The surface of the target that the binder covers is built mostly from strands, with a few loop residues at its edges. It is mixed in character: greasy patches at L10, V29, W24 and I39, polar groups at N11, S13, Q15 and T26, and charges at K6, D17 and K31. The target is a KfrB domain-containing protein from Gammaproteobacteria, and the sequence shown may be only one of its domains.

Target sequence: MVEITKICVLNGSRQEDAIVNGQWQTQKVTKEFGLPKGIYRLDTAQVVKPADKAEYQGPIIHVSREHAFQKTDAGMVRHSLFTFKQKPEIGENAKIEYKMGKAILANRPPEQQAQAQAKGR

The binder was an 83-residue miniprotein.

Starting binder sequence: GEEALVAVLEARGRARFARERRELRAAKRAGDDERYYRLLAKGTKAPRRFVRRFVRRRGYREFASEDAIEEPAIELQMRLFDD

All the structures and binding changes described here were computed by a model; none was measured.

Two binder helices made most of the interface. On helix 2, Y36 hydrogen-bonded to the backbone of target N11, Y37 lay against S13, V29, T30 and K31, L40 covered N11 and V29, and R48 formed a salt bridge with D17. On helix 3, E66 and D67 hydrogen-bonded to W24, E70 paired with K6, and Q77 reached N11 and Q15. Each trial changed the parent sequence, meaning the best design so far, and a variant became the new parent only if it was predicted to bind better.

## Trial 1: positions 37, 44 and 77

The replacements were Y to H at position 37, T to A at position 44 and Q to M at position 77. Predicted affinity fell sharply, and the parent sequence stayed. H37 kept V29, T30 and K31 of the target but lost S13. A44 still touched T26 without the hydrogen bond T44 had made, and M77 met N11 only through its own backbone. Lost polar contacts probably contributed, since A and M side chains cannot hydrogen-bond as T and Q do.

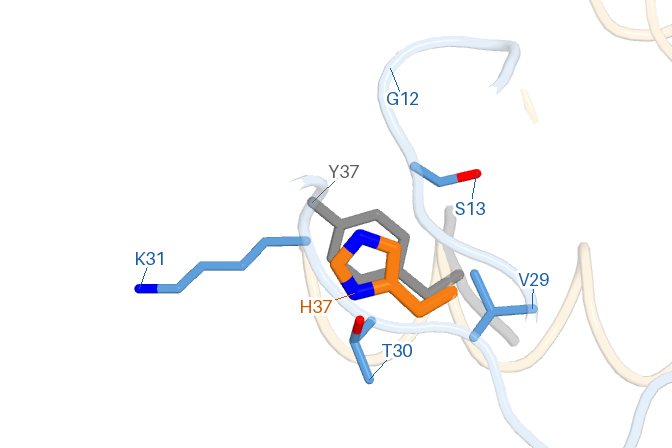
Y to H at position 37, with the old side chain in gray, the new one in orange and target residues G12, S13, V29, T30 and K31 in blue. Each close-up shows one of several predicted models, with close polar atoms joined by dashes; the text counts only contacts that most of the models share.

## Trial 2: positions 36, 37 and 66

This trial combined Y to F at position 36, Y to P at position 37 and E to M at position 66. The modelled interaction became much weaker, so the parent was kept. In the parent, the side chains of Y36 and E66 hydrogen-bonded to the backbones of target N11 and W24. The variant's pose was too uncertain to read new contacts from. Neither F nor M has a side chain suited to replacing those bonds, a plausible part of the loss.

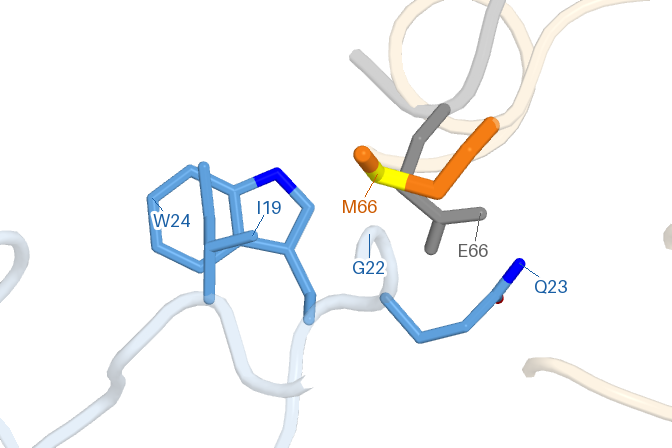
E to M at position 66, shown with target residues I19, G22, Q23 and W24.

## Trial 3: positions 40 and 48

L to F at position 40 was paired with R to K at position 48. The result was a large drop in predicted affinity, and the parent sequence was unchanged. L40 had rested on target N11 and V29, while R48 had paired with D17, covered W24 and hydrogen-bonded to T26. The model could not place the variant reliably. K keeps the positive charge, so charge loss cannot be the explanation; the bulkier F may have fitted poorly.

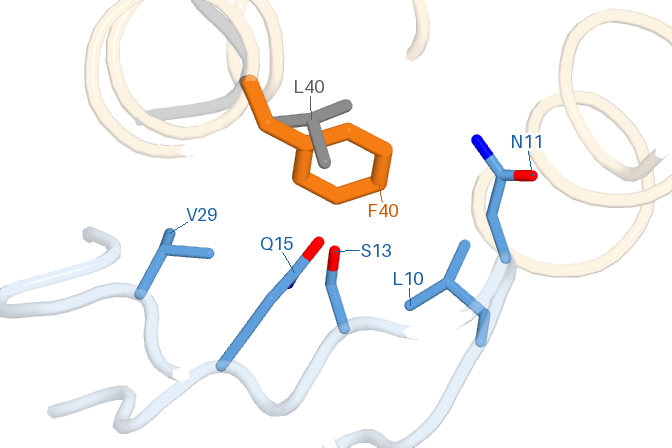
L to F at position 40, shown with target residues L10, N11, S13, Q15 and V29.

## Trial 4: positions 37, 66 and 81

Here the replacements were Y to I at position 37, E to M at position 66 and F to M at position 81. Predicted affinity was far lower, and the parent remained in place. Y37 had a broad contact with the target, E66 touched Q23 and W24, and F81 only grazed N11. With no trustworthy pose for the variant, the new contacts were unknown. Losing the polar group at 66 was again a likely contributor, though not an isolated one.

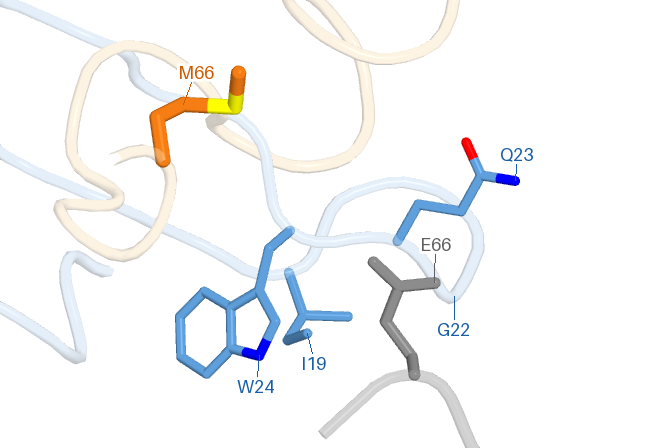
E to M at position 66, laid onto the earlier design's pose, with target residues I19, G22, Q23 and W24.

## Trial 5: positions 67 and 70

Two acids were replaced by their amides: D to Q at position 67, which also lengthened the side chain, and E to Q at position 70. The modelled interaction weakened greatly, leaving the parent as it was. D67 had hydrogen-bonded to target W24, and E70 had formed a salt bridge with K6 while resting on W24. The variant's arrangement was not predicted with confidence. Q is neutral, so the salt bridge to K6 could not survive, which probably hurt.

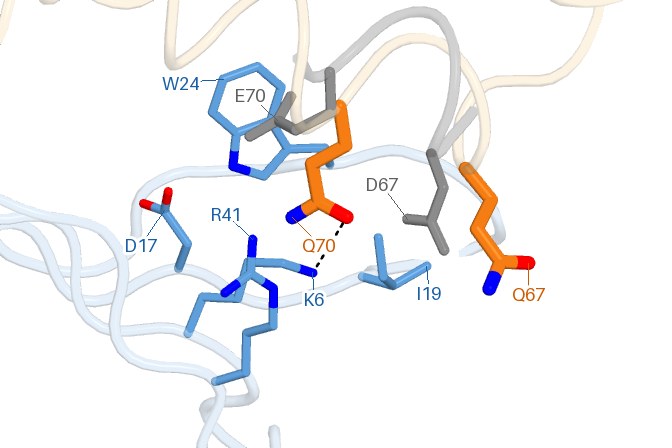
E to Q at position 70 and D to Q at position 67, shown with target residues K6, D17, I19, W24 and R41.

## Trial 6: positions 36, 37 and 52

The set was Y to E at position 36, Y to M at position 37 and R to P at position 52. Predicted affinity dropped by a large margin, and the parent was retained. E36 did little more than brush target N11, M37 kept S13, V29 and T30 but not K31, and P52 lost R52's contact with Q23. New backbone hydrogen bonds from Q77 and D82 to N11 did not make up the difference. P is also a poor fit within a helix, a possible cause of wider disturbance.

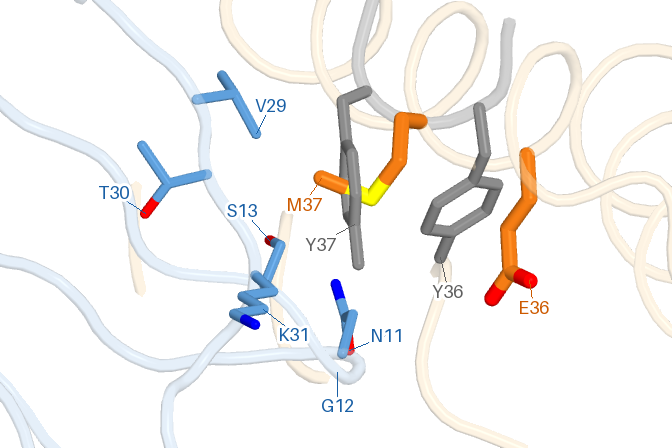
Y to M at position 37 and Y to E at position 36, shown with target residues N11, G12, S13, V29, T30 and K31.

## Trial 7: positions 37, 52 and 67

Y to T at position 37, R to Q at position 52 and D to F at position 67 were tried together. The outcome was a much weaker modelled interaction, and the parent sequence stood. Y37 had spread over S13, V29, T30 and K31 of the target, R52 had lain on Q23, and D67 had bonded to W24. No firm pose emerged for the variant. T is much smaller than Y, so reduced coverage is one reasonable inference.

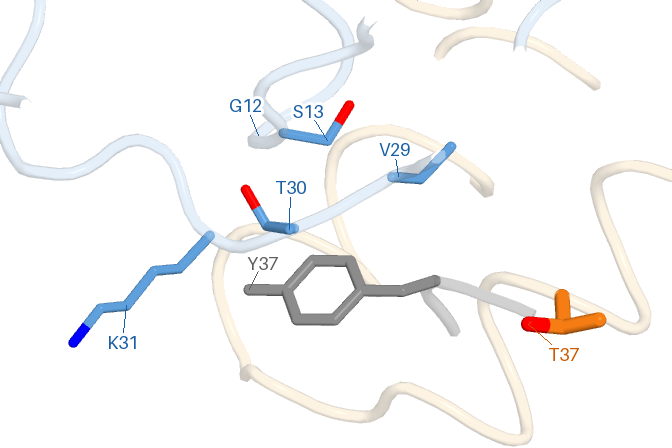
Y to T at position 37, laid onto the earlier design's pose, with target residues G12, S13, V29, T30 and K31.

## Trial 8: positions 40, 47 and 77

The replacements were L to M at position 40, P to A at position 47 and Q to S at position 77. Predicted affinity rose, and this variant became the parent sequence. M40 touched target L10 and N11, where L40 had touched N11 and V29. S77 made only slight contact with L10 and N11, giving up Q77's hydrogen bonds, while position 47 had no steady contact before or after. Elsewhere, T44 switched its hydrogen bond from T26 to Q15, R48 reached Q25 and I74 reached C8. M's flexible, greasy side chain may have suited L10, but the gain belonged to the set.

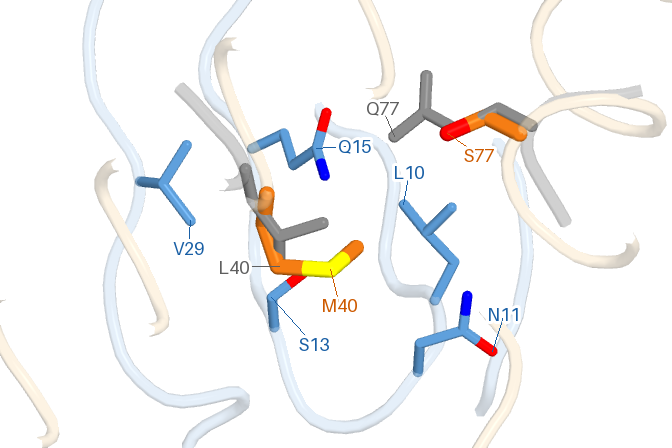
L to M at position 40 and Q to S at position 77, shown with target residues L10, N11, S13, Q15 and V29.

## Trial 9: positions 36, 52 and 81

Y to W at position 36, R to F at position 52 and F to Y at position 81 went into the new parent. Predicted affinity fell steeply, so that parent was kept. Y36 had hydrogen-bonded to the backbone of target N11, R52 had covered Q23, and F81 had met N11 through its own backbone. The variant could not be placed dependably. W is bulkier than Y, and crowding near N11 is a possible reason.

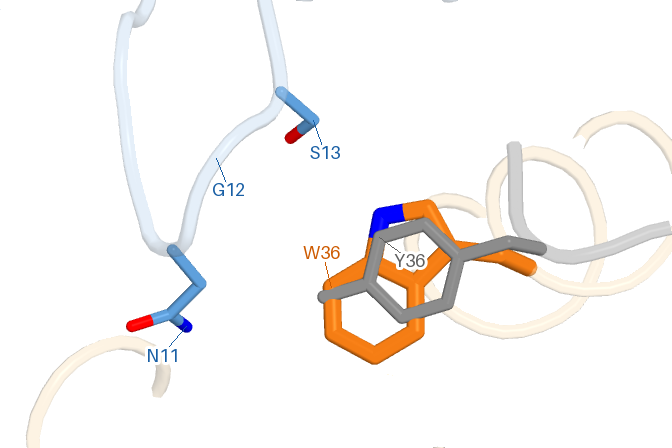
Y to W at position 36, shown with target residues N11, G12 and S13.

## Trial 10: positions 37, 67 and 70

This trial joined Y to R at position 37, D to G at position 67 and E to Q at position 70. The modelled interaction was far weaker, and the parent did not change. Y37's contacts included target K31, D67 had bonded to W24, and E70 had paired with K6. The replacements' contacts could not be read from an uncertain pose. The set added a positive charge near K31 and removed two negative ones, one of them facing K6, which likely worked against binding.

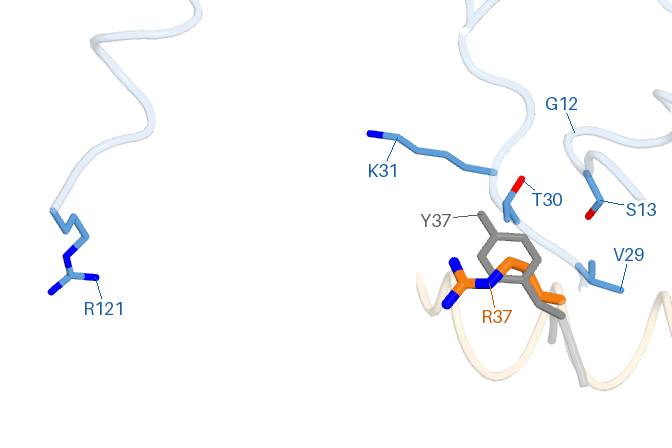
Y to R at position 37, shown with target residues G12, S13, V29, T30, K31 and R121.

## Trial 11: positions 33 and 37

D to Y at position 33 accompanied Y to W at position 37. Predicted affinity was much lower, and the parent sequence carried on. Yet W37 kept all of Y37's target neighbors, S13, V29, T30 and K31, and M40 gained S13. Position 33 had no steady target contact with either residue. The contacts therefore do not explain the loss.

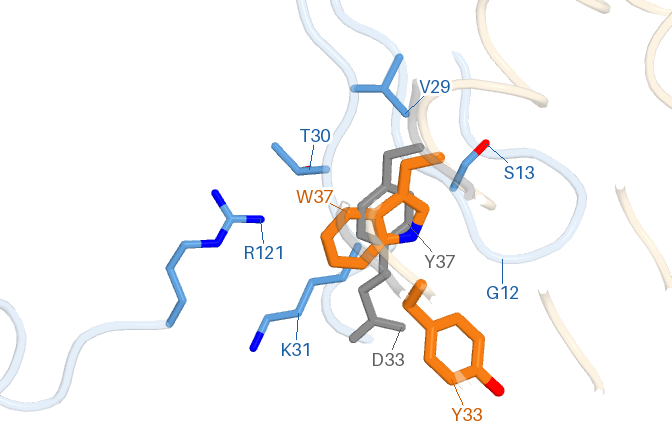
Y to W at position 37 and D to Y at position 33, shown with target residues G12, S13, V29, T30, K31 and R121.

## Trial 12: positions 40 and 70

M to Y at position 40 was combined with E to L at position 70. Again the predicted affinity fell a long way, and the parent was left alone. M40 had sat on target L10 and N11, and E70 had held K6 and touched W24. The variant had no reliable pose. L is uncharged and cannot pair with K6, a probable share of the cost; the effect of Y40 cannot be separated from it.

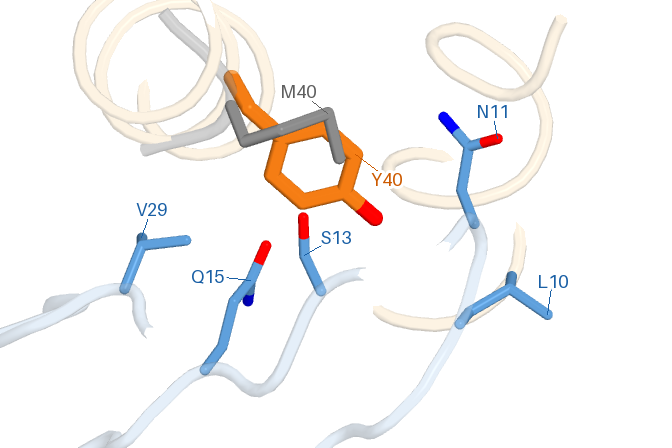
M to Y at position 40, shown with target residues L10, N11, S13, Q15 and V29.

## Trial 13: positions 52 and 70

The pair was R to K at position 52 and E to A at position 70. It weakened the modelled interaction severely, and the parent held. R52 had lain on target Q23, and E70 had supplied the negative charge opposite K6. The model gave no settled view of the new interface. Because K52 kept its positive charge while A70 lost its negative one, the missing salt bridge is the more natural suspect.

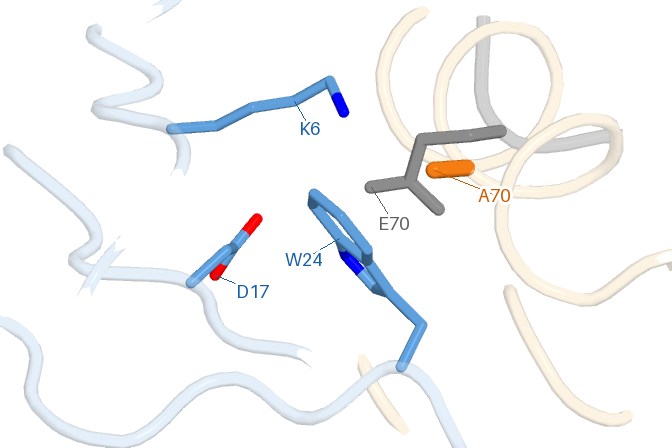
E to A at position 70, shown with target residues K6, D17 and W24.

## Trial 14: positions 37 and 67

Both replacements introduced the same residue: Y to Q at position 37 and D to Q at position 67. Predicted affinity was lower, though not drastically, and the parent remained. Q37 hydrogen-bonded to target S13 and the backbone of G12 and still touched S13, V29 and T30, but lost K31. Q67 gave up the bond to W24 and merely grazed R41. The new polar contacts at 37 evidently did not compensate for the combined losses.

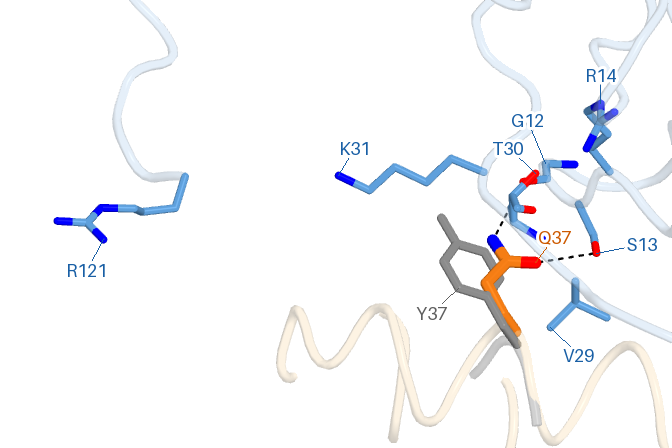
Y to Q at position 37, shown with target residues G12, S13, R14, V29, T30, K31 and R121.

## Trial 15: positions 43 and 45

G to V at position 43 came with K to N at position 45. The modelled interaction grew stronger, and this variant became the parent sequence. K45 had no steady target contact, whereas N45 rested on Q25 and T26 and hydrogen-bonded to the backbone of T26. V43, like G43, touched nothing steadily. M40 moved from L10 to V29, and S77 gained hydrogen bonds to N11, while T44 lost its bond to Q15. N's short polar side chain plausibly suited the strand near T26, although V43 may have helped too.

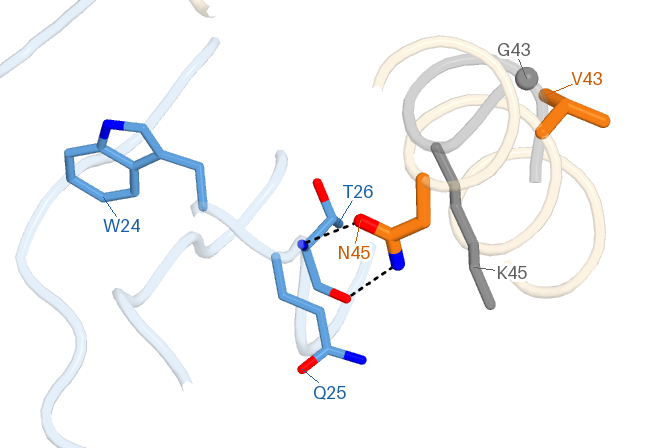
K to N at position 45 and G to V at position 43, shown with target residues W24, Q25 and T26.

## Trial 16: positions 37, 48 and 78

The newest parent received Y to E at position 37, R to Q at position 48 and M to V at position 78. Predicted affinity collapsed, and the parent was kept. R48 had paired with target D17, covered W24 and Q25 and bonded to T26, while M78 had rested on L10. The variant's contacts could not be resolved. Neutral Q cannot form the salt bridge to D17, a likely part of the penalty.

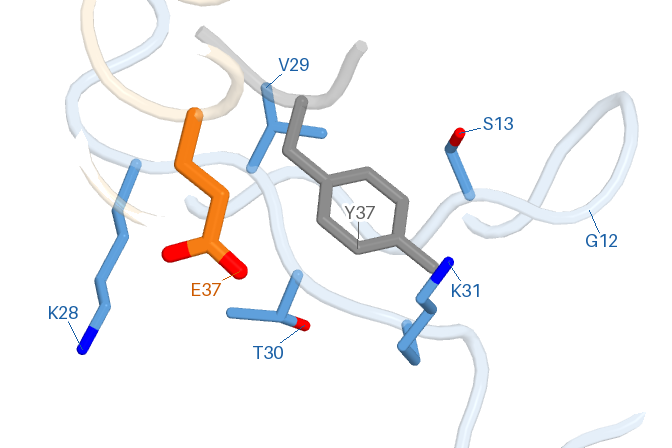
Y to E at position 37, shown with target residues G12, S13, K28, V29, T30 and K31.

## Trial 17: positions 66 and 81

E to N at position 66 was tested with F to Y at position 81. The modelled interaction became far weaker, and the parent sequence stayed. N66 bonded to the backbone of target G22 and still touched Q23, but lost W24. Y81 gained a firmer contact with N11. Meanwhile Y36 and R52 lost their hydrogen bonds to the backbones of N11 and W24. N is shorter than E, which may be why W24 was no longer reached.

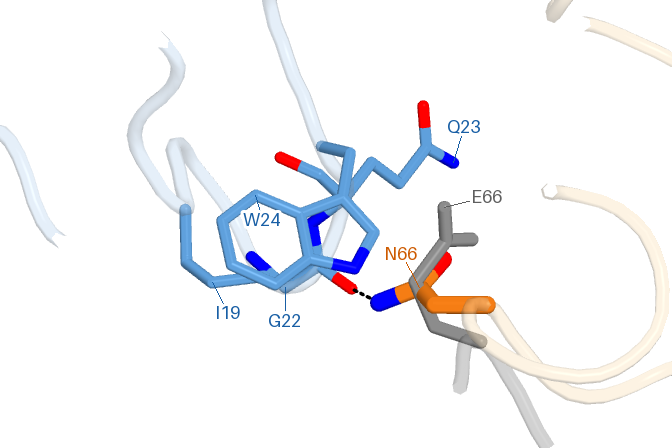
E to N at position 66, shown with target residues I19, G22, Q23 and W24.

## The final design

The best design overall was the variant from trial 15, which also carried the replacements from trial 8. Its predicted affinity was far higher than the starting binder's.

Final binder sequence: GEEALVAVLEARGRARFARERRELRAAKRAGDDERYYRLMAKVTNAARRFVRRFVRRRGYREFASEDAIEEPAIELSMRLFDD

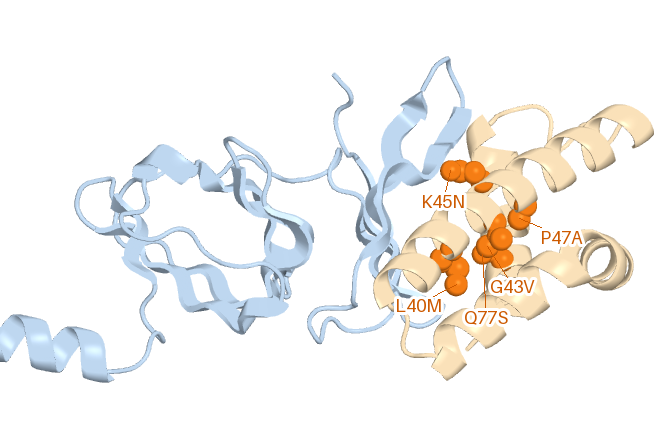
The whole final complex, with the target in pale blue, the binder in pale orange and the side chains that differ from the start as orange spheres.

## What this target wants from a binder

The predictions favored keeping an acid at position 70, opposite target K6: Q, L and A all accompanied large losses. They also favored E66 and D67 beside W24, and R48, whose positive charge faced D17. At position 36, Y with its hydrogen bond to N11 outranked F, E and W. At position 37, none of nine alternatives to Y was part of an improvement, even W, which kept the same contacts. R52 likewise went unimproved. All these replacements were tested in combinations, so the evidence for each position alone is limited.

Gains came where the parent's contacts were modest or replaceable: M at 40, where the aromatic F and Y fared badly in their sets, a small S at 77, and N at 45 reaching T26. A47 and V43 came along without steady contacts, so their share is unknown. For this surface, the predictions favored preserving the charged pairs and the Y residues, avoiding neutral or greasy substitutes for the acids on helix 3, and seeking new polar contacts at positions that do not yet touch the target.